Antibody binder design against a bacterial acyl carrier protein

The target is a bacterial acyl carrier protein, a small acidic protein that carries growing chains during fatty acid synthesis.

Target sequence: MTIETKVRKIIAEKIPGIDVEDVVPQASLIEDLGADSLTIVELIMSMEEVFEIEIDDDQAEKLSTVQDIYDFIASKS

Starting antibody Fv: VH: QVQLVQSGAEVKKPGASVKVSCKAFGYTFTDRRIHWVRQAPGQGLEWVGWINPDDGETNYAQKFQGRVTMTRDTSISTAYMELSRLRSDDTAVYYCARLGDDDQDFAIWGQGTMVTVSS VL: DIQMTQSPSSVSASVGDRVTIACRASESSTNFLNWYQQRPGKAPQLLIYASDDLQSGVPSRFSGSGSGTDFTLTINSLQPEDFATYYCQQHDFRTLTFGGGTKLEIK

In silico complex, binder last:
């Protein structure tokens, strides 16, 4: 399972009312996918666990789109 | 085994409606959207829209707005596409399709339903 | 909406040839471009997803590449069963678009 596939599944699981097909790279987590601040925290924690990484608050603030998440996780491998 | 099985070919006159069915087997029907894609003879693939079987939400290509209605019956794991006010250029094979097991795009396709619109 | 342009619309080639098919998006896009093979009288089948990932069971002679607006499908060492029409496809937010197709004919 690719990084992208894992990330898309996590996002679709944590954000209510969306489908994995909505999770396209240019989609904004908040504006397009409808994540609120609690959901963003839960997404960050899930990604830390699944990918065995740490994401500090400054790094988390830069994760606005699905592509930002892909780029960040790729930078940690 | 995961598959999508569609209803048989239809012959219609201009101005009529057609309703094509797509029955899902081997997976939880409500887990994934069903897409409809058509192909006129000798032409390419054209996306018509999708339905989310879980809540019935739909999204249609703008070309089909006002003429297409997608529904589903979760008790029999079946999706439907109805196209109204048919014209001769609606003659096409209509496919239903779903993502594959590992979220691979459109790996599961129905066999297609030929809809012929002629006077 | 993103529009997809495929080229060429048809190509003739011999068994053993290397064939390259192009797909261009109207706007800078993502690496989430898919390729489908459609044999005559059959439903399309997924070959490549996410621009360069082979679907399970697809022969290694197929490869995809590209980013931004320009993507390619390459068939190395063309086989008789590769005679088909090929489509590219992208998701946009809540919608999707197919390219116009490329018909591959054997000389």
């Amino acid at each position: 399972m690719t990084i992208e596939t894992k990330v898309r599944k996590i996002i679709a699981e944590k954000i209510p009312g969306i489908d994995v097909e909505d999770v396209v790279p240019q989609a904004s987590l908040i504006e397009d996918l409808g994540a609120d601040s609690l959901t963003i925290v839960e997404l960050i924690m899930s990604m830390e666990e699944v990918f065995e990484i740490e994401i500090d608050d400054d790094q988390a603030e830069k994760l606005s789109t699905v592509q930002d998440i892909y780029d960040f996780i790729a930078s940690k491998s | 085994q995961v598959q999508l099985v569609q209803s048989g070919a239809e012959v219609k006159k201009p101005g009529a409606s057609v309703k094509v069915s797509c029955k899902a087997f081997g997976y939880t029907f409500t887990d994934r959207r069903i897409h409809w894609v058509r192909q006129a003879p000798g032409q390419g693939l054209e996306w018509v829209g999708w339905i989310n079987p879980d809540d019935g939400e739909t999204n249609y290509a703008q070309k089909f707005q006002g003429r297409v209605t997608m529904t589903r019956d979760t008790s029999i794991s079946t999706a439907y596409m109805e196209l109204s006010r048919l014209r001769s250029d609606d003659t096409a094979v209509y496919y239903c399709a779903r993502l594959g097991d590992d979220d691979q795009d459109f790996a599961i396709w129905g066999q297609g339903t030929m809809v012929t619109v002629s006077s | 909406d993103i529009q997809m342009t495929q080229s060429p619309s048809s190509v003739s080639a011999s068994v053993g040839d290397r064939v390259t098919i192009a797909c261009r998006a109207s706007e800078s896009s993502t690496n989430f471009l898919n390729w489908y093979q459609q044999r005559p009288g059959k439903a399309p089948q997924l070959l490549i997803y996410a621009s360069d990932d082979l679907q399970s069971g697809v022969p290694s002679r197929f490869s995809g590449s590209g980013s931004g607006t320009d993507f390619t499908l390459t068939i190395n060492s063309l086989q008789p069963e590769d005679f088909a029409t090929y489509y590219c496809q992208q998701h946009d937010f809540r919608t999707l678009t197919f390219g116009g197709g490329t018909k591959l004919e054997i000389k």

The site comprises Glu4, Thr5, Arg8, Val20, Glu21, Asp22, Gln67 and Tyr70 in helices, and Asp19 and Val23 through Gln26 in loops. Binder residues are marked VH or VL, and all other numbered residues are the target's. Numbering is sequential along each chain. All structures and outcomes here come from a prediction model, so real binding may differ.

1. VH Arg33 lies against Asp19 and Glu21 and forms salt bridges with Asp19 and Asp22; what does VH p.Arg33His do? It comes out about level in the prediction, so the start remains the running best. Histidine touches and hydrogen-bonds to Asp19 and Glu21, while VH Asn52 bonds to Asp19 and the VH Asp103 backbone to Arg8. These bonds may offset the lost salt bridges.

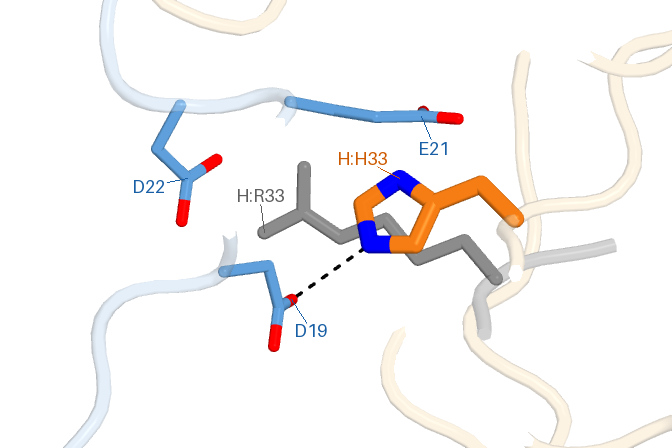
VH p.Arg33His near Asp19, Glu21 and Asp22, with the old side chain gray, the new one orange and target residues blue. Only one of the repeated predictions is pictured each time, with dashes for its possible hydrogen bonds; the discussion ignores those that don't recur across predictions.

2. How does VH p.Arg33Leu + VH p.Leu99Ile fare, given that both original residues touch Glu21? The pair comes out far behind in the prediction and is dropped. No reliable placement on the target emerges. Removing a polar partner for the acidic patch may be costly, but neither swap is tested alone.

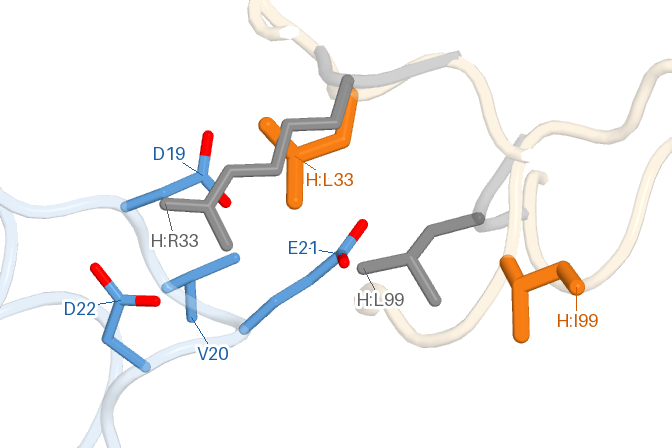
VH p.Arg33Leu + VH p.Leu99Ile laid onto the earlier design's pose, beside Asp19 through Asp22.

3. VL Asp92 hydrogen-bonds to Gln26; what follows from VL p.Asp92Tyr? The design comes out ahead in the prediction and becomes the running best. Tyrosine rests against Gln26, and new hydrogen bonds join VH Asn52 to Asp19, the VH Arg33 backbone to Glu21 and the VH Asp103 backbone to Arg8. A neutral ring may seat the antibody on this acidic protein better than a carboxylate does.

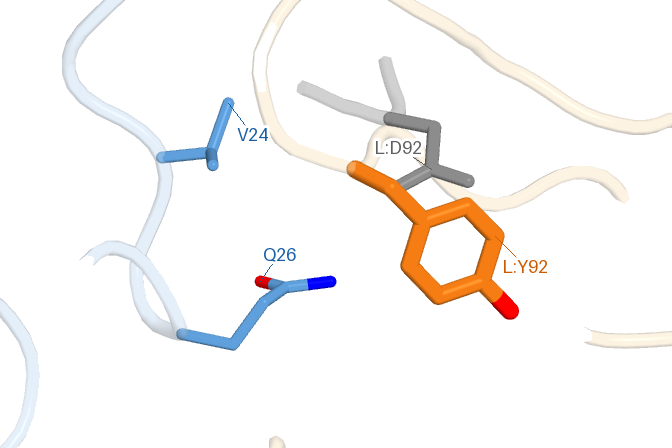
VL p.Asp92Tyr beside Val24 and Gln26.

4. VH Gln104 has no lasting target contact, while VL His91 touches Val24 and bonds through its backbone to Gln26; what about VH p.Gln104Leu + VL p.His91Asn? The prediction puts the pair ahead, and both are kept. Leucine lies against Arg8 and Val24, and asparagine retains the backbone bond. VL Thr30 reaches Gln67, and Arg8 switches its backbone partner from VH Asp103 to VH Asp102. The new nonpolar contact plausibly helps, though the credit cannot be divided.

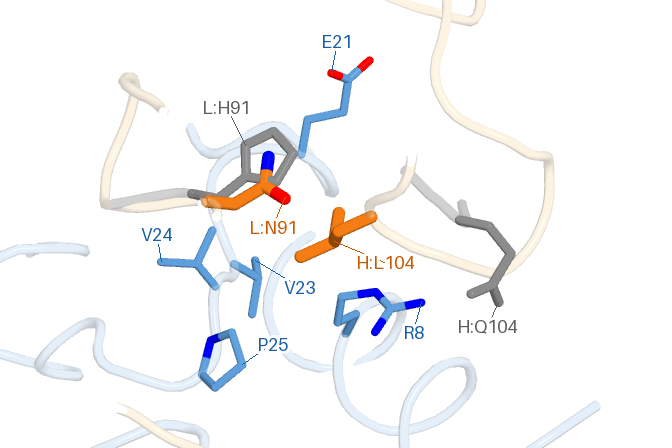
VH p.Gln104Leu + VL p.His91Asn near Arg8, Glu21 and Val24.

5. VL Tyr92 now only grazes Val24 and Gln26; where does VL p.Tyr92Lys land? It lands behind in the prediction, so tyrosine stays. Lysine merely brushes Val24, and the VH Asp102 backbone loses a hydrogen bond to Thr5. Positive charge here seems a poor substitute for the ring, even against an acidic target.

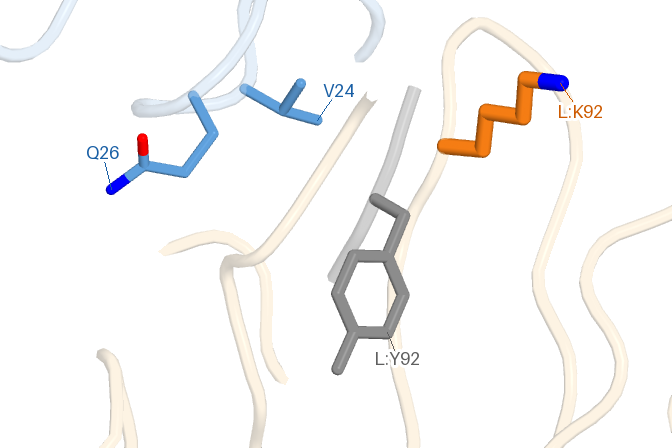
VL p.Tyr92Lys beside Val24 and Gln26.

6. VH Arg33 now has its original contacts plus the backbone bond to Glu21; what does VH p.Arg33His do in this setting? This time it comes out behind in the prediction, and arginine stays. Histidine hydrogen-bonds to Asp19 and Glu21, but the salt bridges vanish and VH Glu57 sits near the like-charged Asp19. The running best already has the VH Asn52 bond that histidine brought in trial 1, so there may be less to gain in compensation.

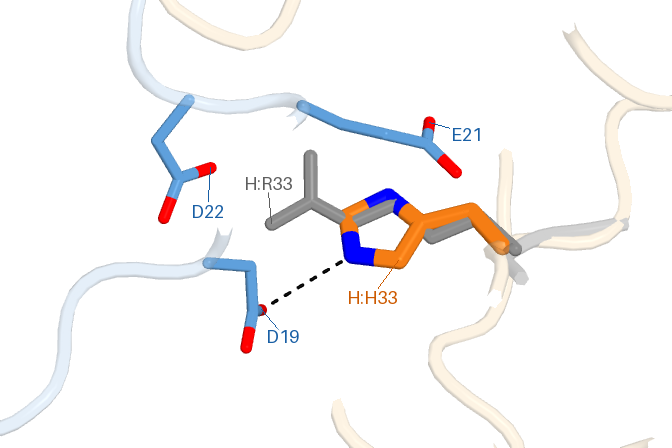
VH p.Arg33His beside Asp19, Glu21 and Asp22.

7. VL Phe32 rests on Pro25 and Tyr70; what is the effect of VL p.Phe32Gly? The variant falls behind in the prediction and is set aside. Glycine makes no lasting contact. VH Asp103 gains contacts with Arg8 and Val20, but VH Leu104 leaves Val24 and VH Asp102 loses its bond to Thr5. Removing the side chain probably leaves Pro25 less well covered.

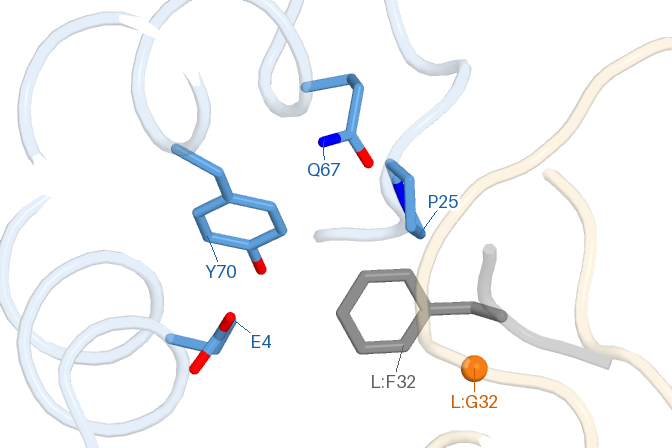
VL p.Phe32Gly near Glu4, Pro25, Gln67 and Tyr70.

8. VL Tyr92 brushes Val24 and Gln26, and VL Phe93 lies against Asp22, Asp32 and Leu33; how does VL p.Tyr92Trp + VL p.Phe93Asn compare? It comes out far behind in the prediction, and neither swap is kept. The model finds no dependable arrangement of the complex, so contacts cannot show whether the larger ring, the lost ring or both are responsible.

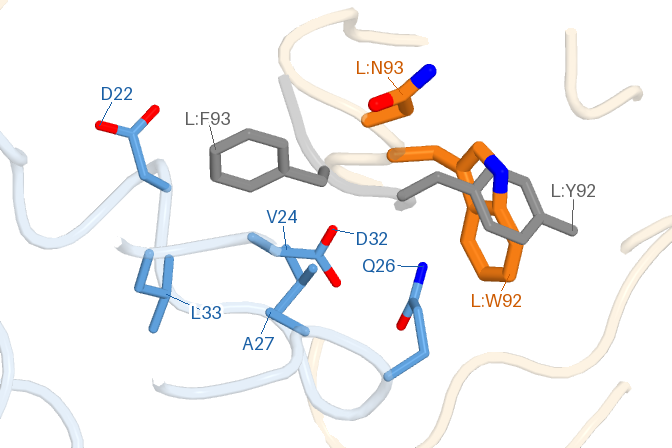
VL p.Tyr92Trp + VL p.Phe93Asn near Asp22, Gln26, Asp32 and Leu33.

9. What happens when VL p.Phe93Met alone replaces the ring touching Asp22, Asp32 and Leu33? The prediction places it far behind, leaving the running best unchanged. Again the antibody has no reliable placement, and the cause is unclear. Hydrophobic character alone appears insufficient here.

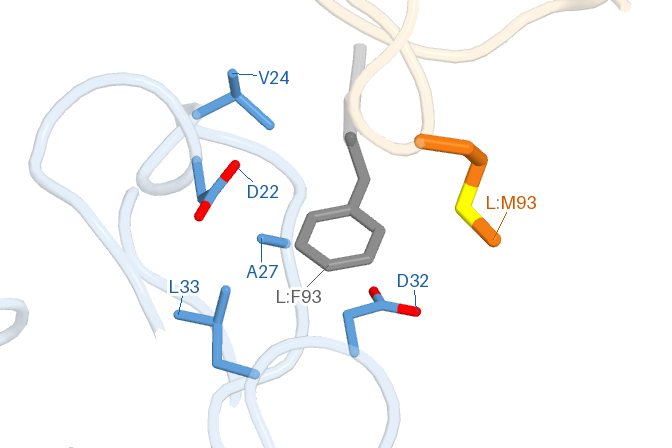
VL p.Phe93Met near Asp22, Asp32 and Leu33.

10. With VL Phe32 still on Pro25 and Tyr70, what does VL p.Phe32Lys bring? It comes out about even in the prediction and is not adopted. Lysine keeps contact with Pro25 and forms a salt bridge with Glu4, while VH Asn52 loses its bond to Asp19 and VL Arg94 leaves Asp22. Unlike glycine, a long charged side chain can apparently stand in for the ring.

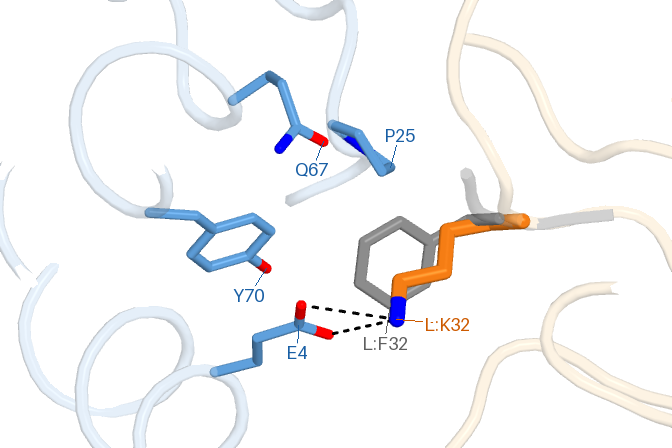
VL p.Phe32Lys near Glu4, Pro25, Gln67 and Tyr70.

11. VH Asp105 makes no persistent contact with the target; how does VH p.Asp105Val fare? It comes out ahead in the prediction and joins the running best. Valine makes no persistent contact either, and both the VH Arg33 salt bridge to Asp19 and the VL Arg94 contact with Asp22 disappear. The contacts do not explain the gain; reduced negative charge or an altered loop shape might.

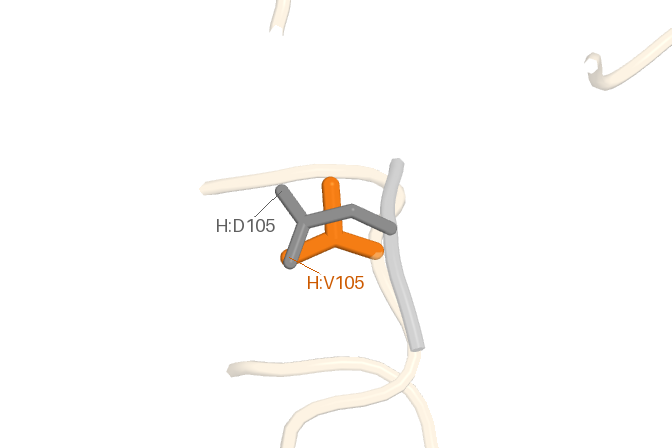
VH p.Asp105Val, with no target residue close enough to be drawn.

12. VH Asp103 only skims Arg8; what comes of VH p.Asp103Leu? The prediction is essentially unchanged, so aspartate stays. Leucine also skims Arg8, and VL Phe32 loses a contact with Glu4. This side chain seems to matter little, and removing an acid is no automatic gain.

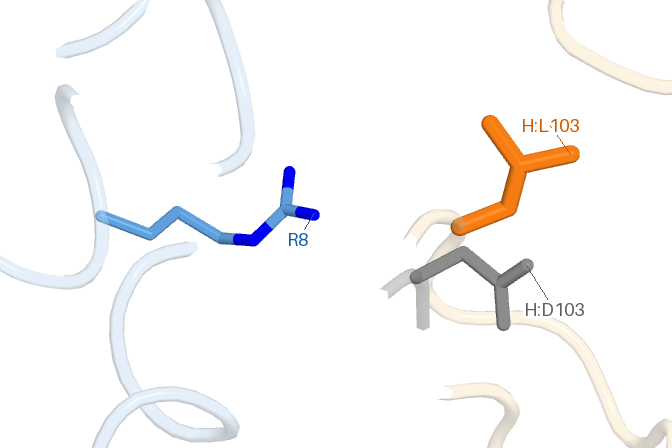
VH p.Asp103Leu beside Arg8.

13. VL Asp53 has no lasting target contact, and VL Phe93 still touches Asp22, Asp32 and Leu33; what about VL p.Asp53Ile + VL p.Phe93Thr? Together they come out ahead in the prediction and are carried forward. Isoleucine finds no steady partner, while threonine rests on Gln26. VH Arg33 regains its Asp19 salt bridge, VH Leu104 trades Val24 for Glu21, and VL Thr30 leaves Pro25 and Gln26 and hydrogen-bonds to Gln67. A shifted fit or the lost negative charge could be responsible, but neither swap is isolated.

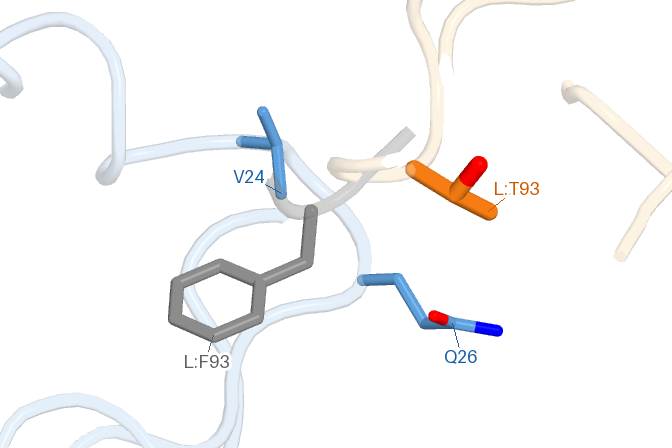
VL p.Phe93Thr near Val24 and Gln26, with the old binder laid onto the new pose.

14. VH Asp55 has no steady partner on the target; what does VH p.Asp55Asn change? The design comes out about level in the prediction, and the running best stands. Asparagine finds no partner either, suggesting that this charge has little influence.

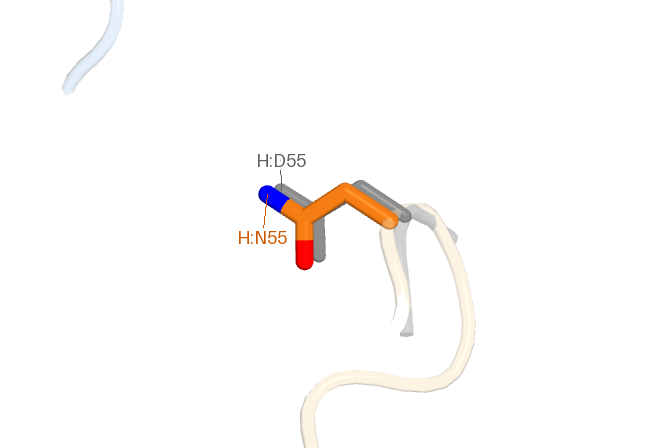
VH p.Asp55Asn, with no target residue close enough to be drawn.

15. VL Tyr92 now lies against Pro25, Gln26 and Gln67 and shares a backbone-to-backbone hydrogen bond with Gln26; how does VL p.Tyr92Pro compare? It comes out behind in the prediction and is dropped. Proline keeps both interactions with Gln26 but misses Pro25 and Gln67. The backbone bonds to Thr5 and Arg8 pass from VH Asp102 to VH Asp103 and VH Leu104, and the latter leaves Glu21. Tyrosine's longer reach probably matters.

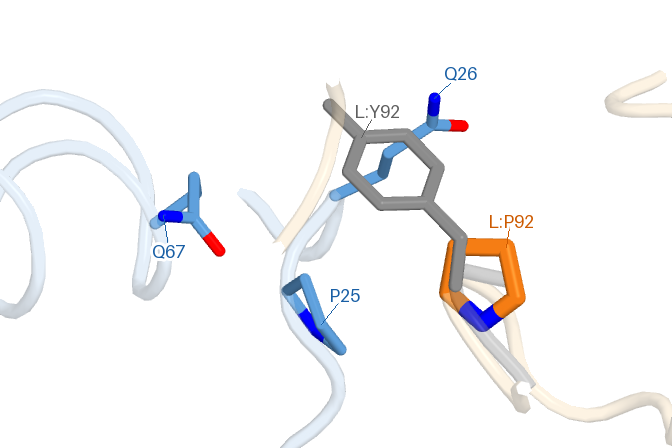
VL p.Tyr92Pro beside Pro25, Gln26 and Gln67.

The overall best is the design from trial 13, which comes out far ahead of the start in the prediction and has a confidently modelled interface. It carries VH p.Gln104Leu + VH p.Asp105Val + VL p.Asp53Ile + VL p.His91Asn + VL p.Asp92Tyr + VL p.Phe93Thr.

Final sequence: VH: QVQLVQSGAEVKKPGASVKVSCKAFGYTFTDRRIHWVRQAPGQGLEWVGWINPDDGETNYAQKFQGRVTMTRDTSISTAYMELSRLRSDDTAVYYCARLGDDDLVFAIWGQGTMVTVSS VL: DIQMTQSPSSVSASVGDRVTIACRASESSTNFLNWYQQRPGKAPQLLIYASDILQSGVPSRFSGSGSGTDFTLTINSLQPEDFATYYCQQNYTRTLTFGGGTKLEIK

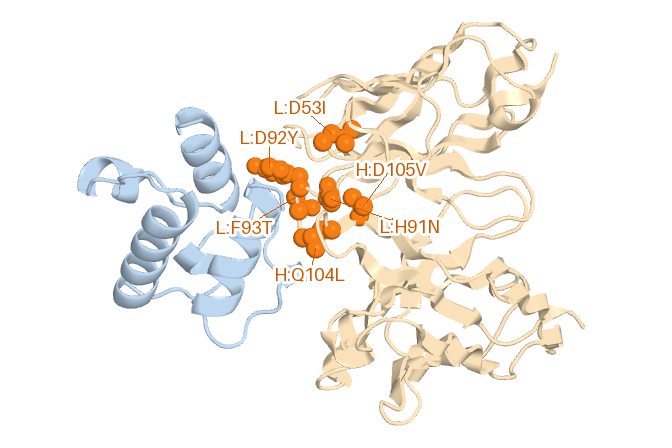
The final complex, with the target pale blue, the binder pale orange and side chains that differ from the start as orange spheres.

What does this target want from a binder? At Asp19, Glu21 and Asp22, the predictions favor a positive, hydrogen-bonding side chain, VH Arg33, supported by polar VH His35 and VH Asn52 and by VH Leu99 against Glu21. Nearby, the favored design bonds to Thr5 and Arg8 through the VH Asp102 backbone and lays nonpolar VH Leu104 against Arg8 and Glu21. Around Pro25, Gln26 and Gln67, the predictions favor tyrosine at VL 92 and a substantial side chain, phenylalanine or lysine, at VL 32, with VL Thr30 adding a hydrogen bond. Away from the contacts, they prefer valine to aspartate at VH 105, although removing other acids does not always help.

The predictions argue against glycine at VL 32, against aspartate, lysine or proline at VL 92, and against replacing VH Arg33. VL 93 calls for caution: methionine comes out far behind, while threonine in a favored pair and asparagine in a strongly disfavored one are never tested alone.